# Antibody substitutions against ADP-ribosyl-(dinitrogen reductase) hydrolase

The target, ADP-ribosyl-(dinitrogen reductase) hydrolase from Enterobacteriaceae: MTIVISKEIEDKLTNKHKVTIKEVHESLANFKGNLLIDNREQHRTNPPTNWFIAETNQRRELKVCFMIIDGDIHIKTAFEPNELERKIYAKHGKKTA

The starting Fv, with heavy (HC) and light (LC) chains each numbered sequentially: VH: QVQLVQSGAEVKKPGASVKLSCKASGYTFTSSLMHWVRQAPGQSLEWLGWISPYTGKTQYSQKFQDRVTITRDTSARTSYMELSSLRSGDTAVYFCARGGEDFGLLELDYWGKGTLVTVSS VL: DIQMTQSPDSLAVSLGERATINCKSSQSVYFSDLKRDGLAWYQQKPGQPPKVLIYWGSNRYSGVPDRFSASGSGTDFTLTISSLQAADVAVYYCHQLYDGRITFGQGTKVEIK

Predicted complex (target, then binder):
Amino acid sequence: MTIVISKEIEDKLTNKHKVTIKEVHESLANFKGNLLIDNREQHRTNPPTNWFIAETNQRRELKVCFMIIDGDIHIKTAFEPNELERKIYAKHGKKTA
Amino acid sequence: QVQLVQSGAEVKKPGASVKLSCKASGYTFTSSLMHWVRQAPGQSLEWLGWISPYTGKTQYSQKFQDRVTITRDTSARTSYMELSSLRSGDTAVYFCARGGEDFGLLELDYWGKGTLVTVSS
Amino acid sequence: DIQMTQSPDSLAVSLGERATINCKSSQSVYFSDLKRDGLAWYQQKPGQPPKVLIYWGSNRYSGVPDRFSASGSGTDFTLTISSLQAADVAVYYCHQLYDGRITFGQGTKVEIK
């Protein structure tokens, strides 16, 4: 298993979202909740896109979106979540006690 | 709800081949690896391999790589496992199991009920 | 292949007592990029497929009682049942998926003493 970030995705993260590769790795390492699936009709993918919210080591909150392909984590995007996304994740992304 | 429905029991003679099926429902078939695992009576679990239903890429156990073939039919949401050159030591229950969704390559969170394959002369 | 060795092969524990099962890998299964071990634990009762208990070394799977816990890192791992119940009589397996291939331990049978 590896974390795959294509050049196209790296450029999008850096230029559009101002997110570094290091920040993506930190969010993956710090993630502790459940993964959610992006079910929105206009963003529906095959395979489905998974997402979570987690902090970087500097406490920057990131929504990270990825696909699992061939046993690897393929990053699709990462950016600071909006308030709706935070509320969705708080409701559905926490692990059940 | 996730279900993995496996084909029925098989009785084979040594030297034959067997092809088992595993039909998935209740989740996106292409989102998780499909694994095949066997267990001989009273013995430990043995992993045979996995297939990516999305790409068709496979990874096999070194022990079985010369005799096992794992395939899938994405439209039927079905994985197949074929084991060739059967011998009595291949008598076992054969399971399919999916990789979990929580980076979910590692844990096998849903399993089929298993298919008994008996190899007898 | 990475070899997985469990100890003991069988274990008899009185109801309400602690059961401890060890699992050792022939090489590290630690993913430094994810800060997680590629290790899972399973429970199997006769005539049933295995059920996952623990993934990523120490995370309880949904619905698994909190008397099940796991610890360890790298090559040495432990599954603990803090207070054994009759329903916990089963065979327990560890496995790794570090190198793209799964290897199971040989299993540990847990019985009531």

All structures here are computed rather than measured, so read every effect on binding as a prediction.

## HC Asp102→Tyr/Leu106→Phe and LC Asp99→Asn

Is predicted binding gained or reduced with these substitutions? Neither; it is about unchanged, so the starting design remains the current lead. In CDR-H3, Tyr102 trades a salt bridge with target Lys95 for packing and hydrogen bonds at target Gly33 and Asn34. The other two positions make no lasting contact, and some HC packing on target Ile69 and Asp70 disappears, perhaps offsetting any gain.

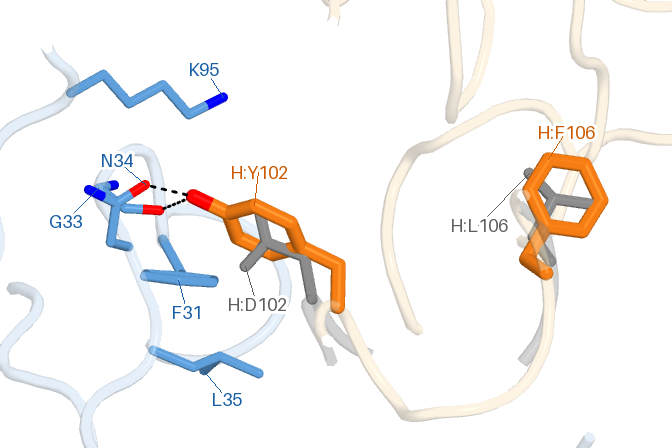
HC Asp102→Tyr/Leu106→Phe near target Phe31, Gly33, Asn34 and Lys95, with old side chains gray, new ones orange and target residues blue. Here and below, any dashes link polar atoms that lie close in one sampled model; the text follows the consensus of the predictions, so the two can differ.

## LC Asp33→Tyr

Does LC Asp33→Tyr make this a weaker binder in the model? Yes, weaker, and it is dropped. This CDR-L1 aspartate only grazes target Ile3, His25 and Ala29. The mutant cannot be placed reliably, so crowding by the ring is only a guess.

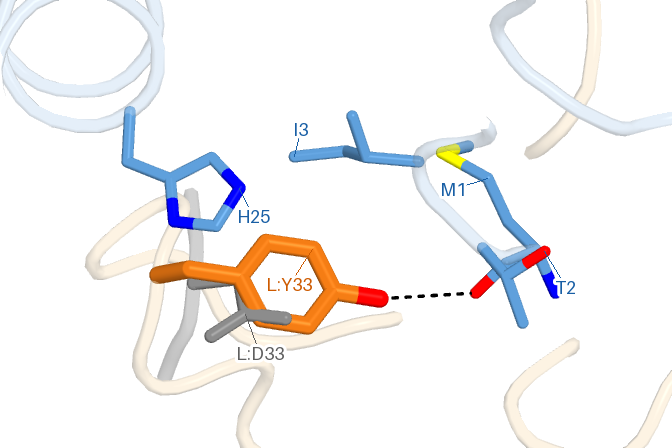
LC Asp33→Tyr near target Met1, Ile3 and His25.

## HC Asp102→Tyr/Leu106→Phe and LC Asp33→Asn/Gly100→Lys

What is the expected outcome of this combination? Probably improved binding, and it becomes the current lead. HC Tyr102 gives up the salt bridge to hydrogen-bond with target Asn34, HC Phe106 reaches target Met1, and LC Asn33 rests against target Ile3.

In CDR-L3, where glycine made no steady contact, LC Lys100 forms a salt bridge with target Asp72 and a hydrogen bond to the Asp70 backbone. A positive charge suits this acidic turn, though no substitution can be credited alone.

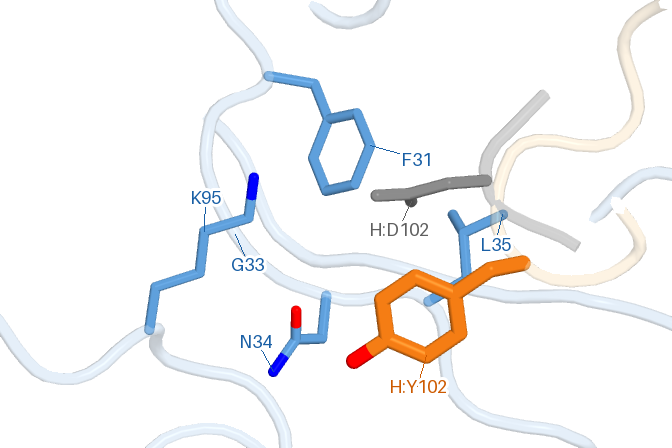
HC Asp102→Tyr near target Phe31, Asn34 and Lys95.

## HC Leu105→Gly

Does modelled binding rise or fall with HC Leu105→Gly? It rises, and this mutant becomes the current lead. Leucine lies against target Met1, whereas glycine merely brushes target Ile68. Since losing a contact helps, CDR-H3 may need room or backbone freedom here.

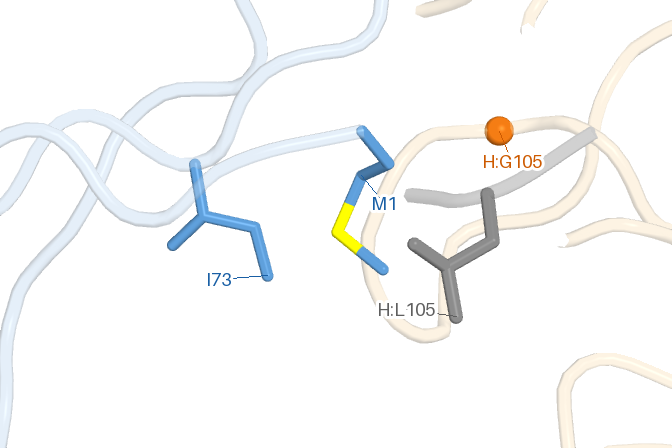
HC Leu105→Gly near target Met1 and Ile73.

## LC Asp37→Asn

Is LC Asp37→Asn predicted to weaken binding? No, the mutant is roughly equivalent and is not kept. Neither residue at this CDR-L1 position holds a target contact, so removing the charge appears to matter little.

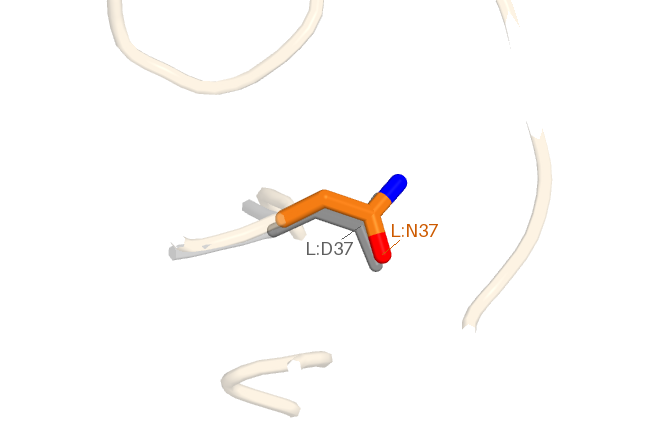
LC Asp37→Asn, with no target residue close enough to draw.

## HC Thr30→Gln/Gly105→Leu and LC Phe31→Arg/Lys100→Val

What should we expect from these four substitutions? Probably much diminished binding, so the current lead stays. HC Gln30 loses threonine's hydrogen bond to target Asn46, and LC Val100 cannot reproduce lysine's bonds to target Asp70 and Asp72. HC Leu105 finds no steady partner, while LC Arg31 still meets target Met1. The antibody shifts, plausibly because polar anchors vanish as bulk returns to HC 105.

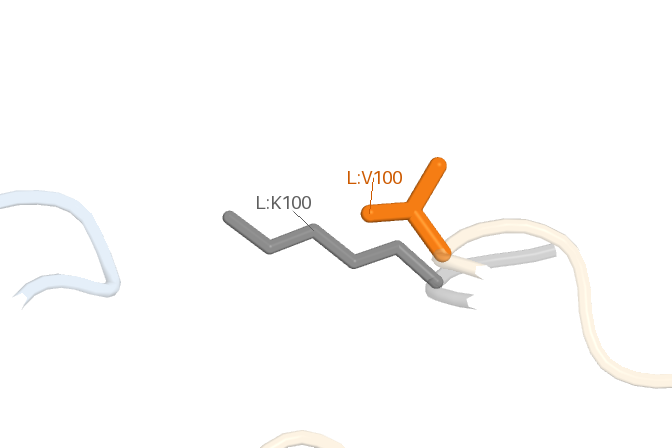
LC Lys100→Val, with the old binder overlaid on the new pose and no target residue close enough to draw.

## LC Asp99→Asn

Is predicted binding gained or reduced with LC Asp99→Asn alone? Gained, and it joins the current lead. Neither residue engages the target, so contacts do not explain this. Removing a negative charge beside LC Lys100 might ease its approach to the acidic turn; the earlier, neutral combination containing Asn99 lacked that lysine.

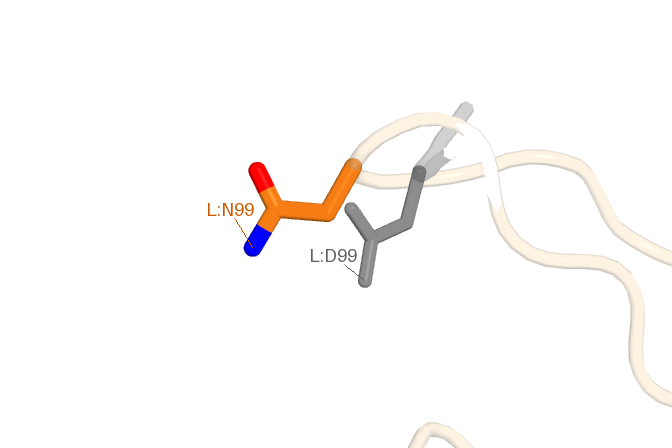
LC Asp99→Asn, with no target residue in drawing range.

## LC Arg36→Ser

Would LC Arg36→Ser give a weaker predicted binder? Yes, and arginine stays. From CDR-L1, it hydrogen-bonds to the backbone of target Leu28, Ala29 and Phe31, at the end of a helix. Serine seems too short to reach these carbonyls, and neighboring LC Lys35 also leaves target Ala29.

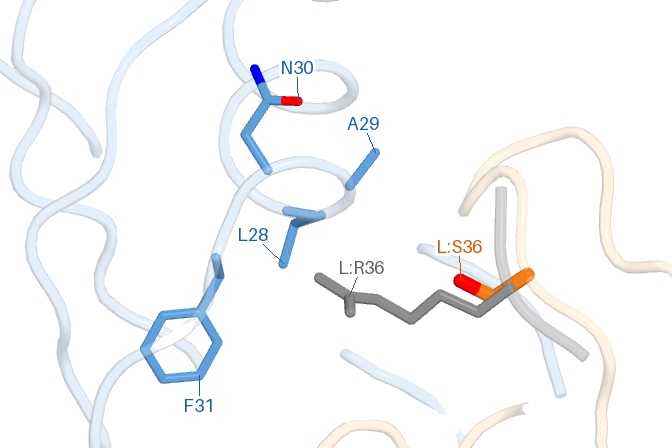
LC Arg36→Ser near target Leu28, Ala29 and Phe31.

## LC Val29→Ile/Asn59→Asp/Leu97→Val

What is the expected effect of this trio? Probably improved binding, and all three enter the current lead. None of the old residues has a steady target contact, and of the new ones only Val97 grazes target Met1.

The effect may be indirect, through CDR-H3. HC Glu101 gains contact with target Asn50, HC Tyr102 moves its hydrogen bond from target Asn34 to the Leu35 backbone, and HC Phe103 leaves target Leu28 and Phe31. Which substitution matters is unresolved.

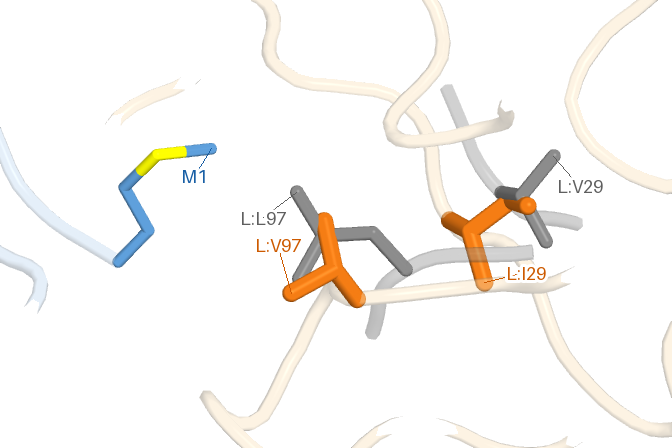
LC Leu97→Val/Val29→Ile with target Met1.

## HC Ser32→Asp/Tyr102→Leu/Phe103→Gly and LC Asn33→Arg

Do these substitutions raise or lower modelled binding? They lower it sharply and are discarded. HC Leu102 keeps tyrosine's packing but loses its hydrogen bond to target Leu35, and HC Gly103 has no ring to cover target Met1. HC Asp32 loses a faint contact with target Ile68, while LC Arg33 still meets target His25. Losing both aromatics is a plausible cause.

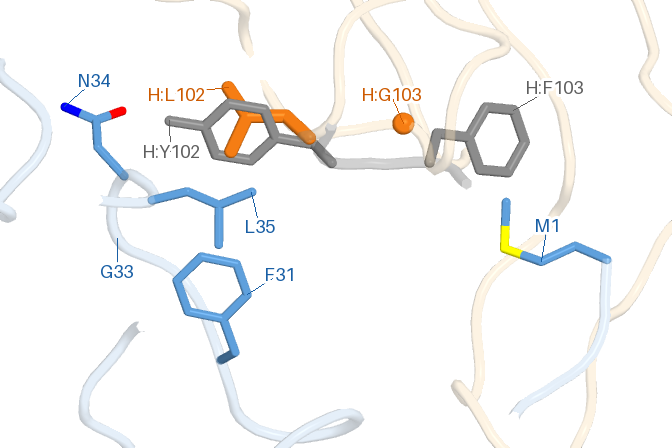
HC Tyr102→Leu/Phe103→Gly near target Met1, Phe31, Asn34 and Leu35.

## HC Tyr54→Ser/Thr55→His/Glu101→Phe and LC Lys100→Arg

Is this mutant expected to bind more weakly? Yes, far more weakly, and it is set aside. In CDR-H2, Ser54 loses tyrosine's hold on target Asn46 and Pro47, and His55 loses threonine's hydrogen bond to target Asp70. The pose changes: HC Phe101 sits at target Ile37 instead of Asn50 and Ile68, and LC Arg100 at target Pro47 instead of Asp72. The blame cannot be divided.

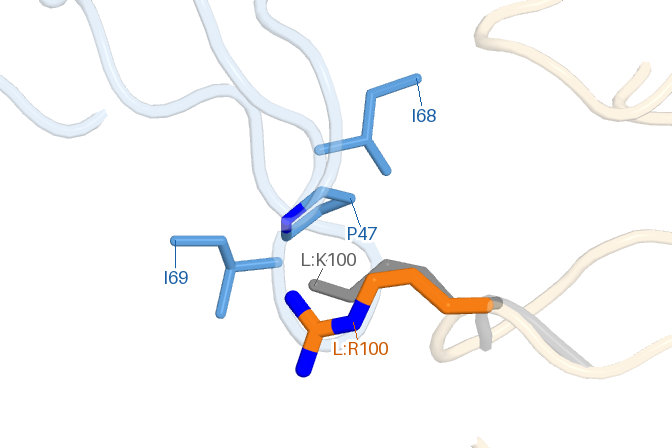
LC Lys100→Arg near target Pro47, Ile68 and Ile69, with the old binder overlaid on the new pose.

## HC Gly105→Pro

What outcome is expected for HC Gly105→Pro? Probably much diminished binding, so glycine stays. Proline adds contact with target Met1, Ile68 and Gly71, but HC Glu101 leaves target Asn50 and HC Tyr102 leaves target Phe31. The rigid ring may distort the loop, costing more than its contacts return.

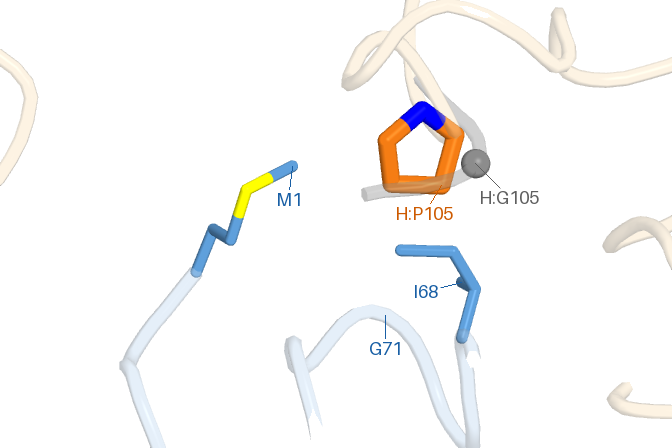
HC Gly105→Pro near target Met1, Ile68 and Gly71.

## HC Ser52→Arg/Tyr102→Asn and LC Phe31→Ile/Tyr55→Arg

Is predicted binding gained or reduced with this set? Greatly reduced, and the current lead is unchanged. HC Ser52, HC Tyr102 and the framework residue LC Tyr55 hydrogen-bond to target Asp70, Leu35 and Lys95 respectively, while LC Phe31 covers target Met1. With all four replaced, no dependable pose emerges to show what the new residues do.

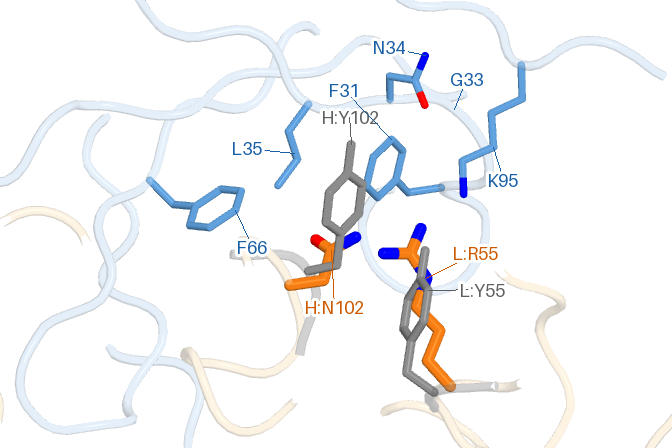
HC Tyr102→Asn and LC Tyr55→Arg overlaid on the earlier pose, near target Asn34, Leu35 and Lys95.

## LC Arg36→Trp

Does LC Arg36→Trp weaken the modelled interaction? Yes, severely, and it is rejected. Tryptophan settles against target Met1, abandoning arginine's hydrogen bonds to the backbone of target Ala29 and Phe31. Together with the serine result, this suggests that the site needs a long hydrogen-bond donor and that bulk is no substitute.

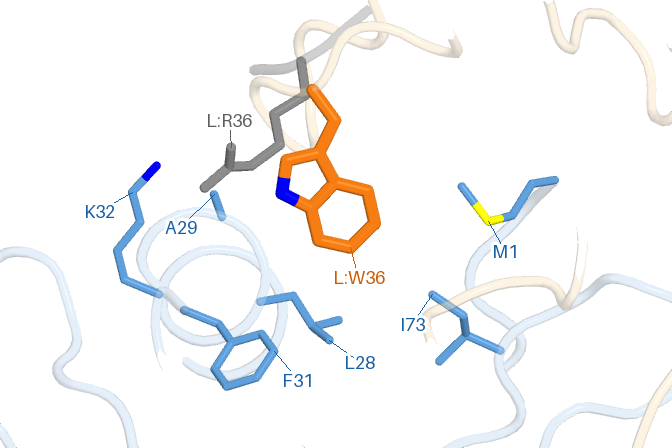
LC Arg36→Trp near target Met1, Ala29 and Phe31.

## HC Thr28→Val/Gly105→Tyr/Phe106→Met

What is the likely result of these HC substitutions? Probably much poorer binding, so none is kept. Val28 preserves contact with target Pro48. Tyr105 reaches target Met1 and hydrogen-bonds to the Gly71 backbone, but Met106 loses phenylalanine's contacts with both. HC Leu33 and Ser52 also stop packing against target Asp70. This fits a preference for glycine at HC 105 without isolating it.

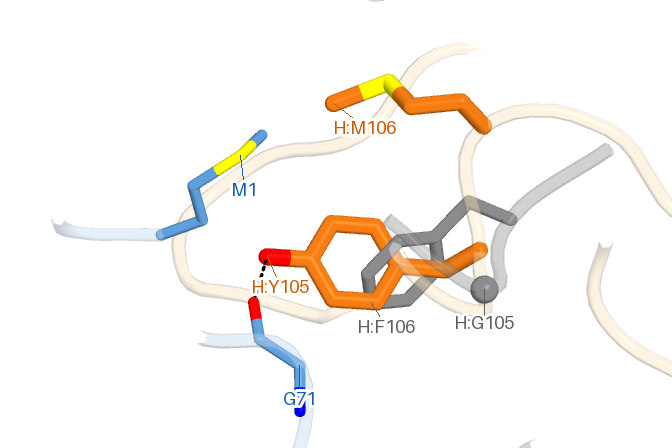
HC Gly105→Tyr/Phe106→Met near target Met1 and Gly71, with the old binder overlaid on the new pose.

## HC Phe103→Asn

Does predicted binding improve or decline with HC Phe103→Asn? It declines steeply, so phenylalanine stays. The small, polar asparagine hardly reaches target Met1, and HC Tyr102 loses its hydrogen bond to target Leu35. The ring probably both covers the methionine and steadies its neighbor.

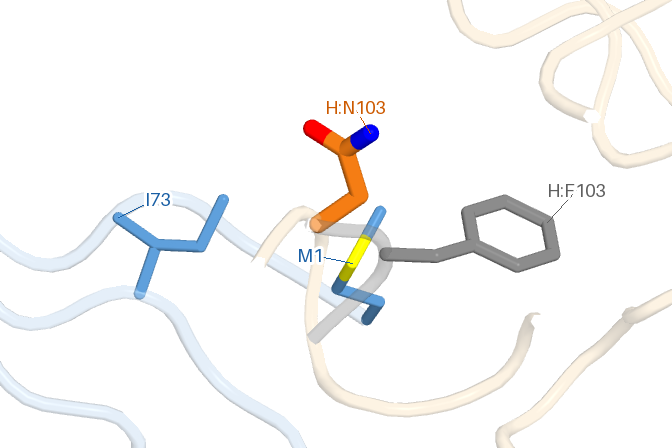
HC Phe103→Asn near target Met1 and Ile73.

## HC Thr55→Ile/Glu101→Lys/Gly104→Leu and LC Arg36→Pro

Do these substitutions make a weaker predicted binder? Yes, far weaker, and they are dropped. They remove the hydrogen-bonding side chains of HC Thr55 and LC Arg36, reverse the HC charge facing target Asn50, and add bulk where HC Gly104 skims the target. The mutant's placement is too uncertain to separate these effects.

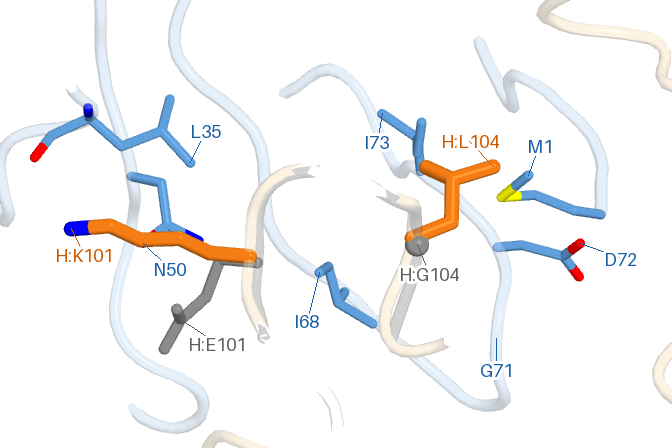
HC Gly104→Leu/Glu101→Lys overlaid on the earlier pose, near target Met1, Asn50, Ile68 and Ile73.

## HC Gly104→His

What is the expected outcome of HC Gly104→His? Probably much diminished binding, so glycine remains. It lies close to target Met1, Ile68 and Gly71 through Ile73, whereas histidine keeps no steady contact. HC Tyr102 moves toward target Leu28 and Phe66, and HC Glu101 leaves target Asn50, suggesting that the loop rearranges for lack of space.

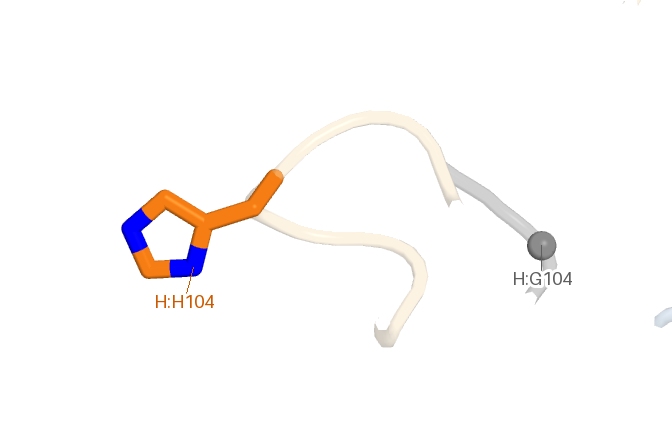
HC Gly104→His, with the old binder overlaid on the new pose and no target residue close enough to draw.

## The resulting design and what the target wants

The best design carries HC Asp102→Tyr/Leu105→Gly/Leu106→Phe and LC Val29→Ile/Asp33→Asn/Asn59→Asp/Leu97→Val/Asp99→Asn/Gly100→Lys. It is predicted to bind far better than the start, with a confidently modelled interface.

Its sequence: VH: QVQLVQSGAEVKKPGASVKLSCKASGYTFTSSLMHWVRQAPGQSLEWLGWISPYTGKTQYSQKFQDRVTITRDTSARTSYMELSSLRSGDTAVYFCARGGEYFGGFELDYWGKGTLVTVSS VL: DIQMTQSPDSLAVSLGERATINCKSSQSIYFSNLKRDGLAWYQQKPGQPPKVLIYWGSDRYSGVPDRFSASGSGTDFTLTISSLQAADVAVYYCHQVYNKRITFGQGTKVEIK

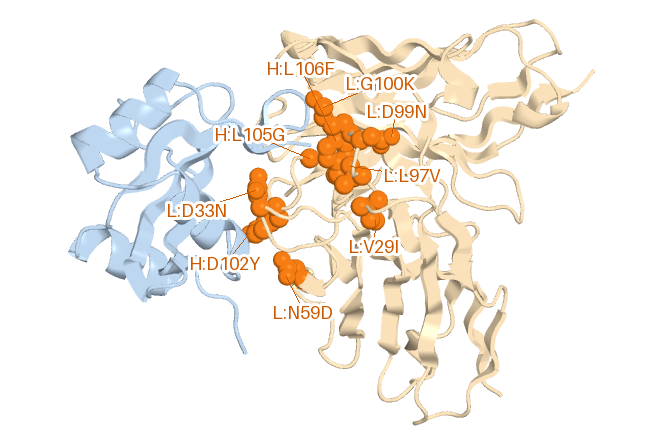
The final complex, with the target pale blue, the binder pale orange and side chains that differ from the start as orange spheres.

The predictions favor aromatic cover for target Met1, from HC Phe103 and Phe106 and LC Phe31 and Trp56, with Phe103 the best supported. They also favor a long donor, LC Arg36, for the backbone of target Ala29 and Phe31, and glycines at HC 104 and 105, where CDR-H3 passes close to target Ile68.

Other preferences rest on combined substitutions. The target's acidic Asp70–Asp72 turn appears to suit small hydroxyl residues at HC 52 and 55 and lysine at LC 100, with neutral Asn99 beside it helping even alone. HC Tyr102 serves target Phe31, Asn34 and Leu35, HC Thr30 and Tyr54 hold target Asn46, and LC Tyr55 bonds to target Lys95.

The models argue against bulk or rigidity at HC 104 and 105, a small polar residue at HC 103, tyrosine at LC 33, and giving up the backbone hydrogen bonds of LC Arg36. Extra contacts do not earn a better prediction when they displace the ones that hold the loops in position.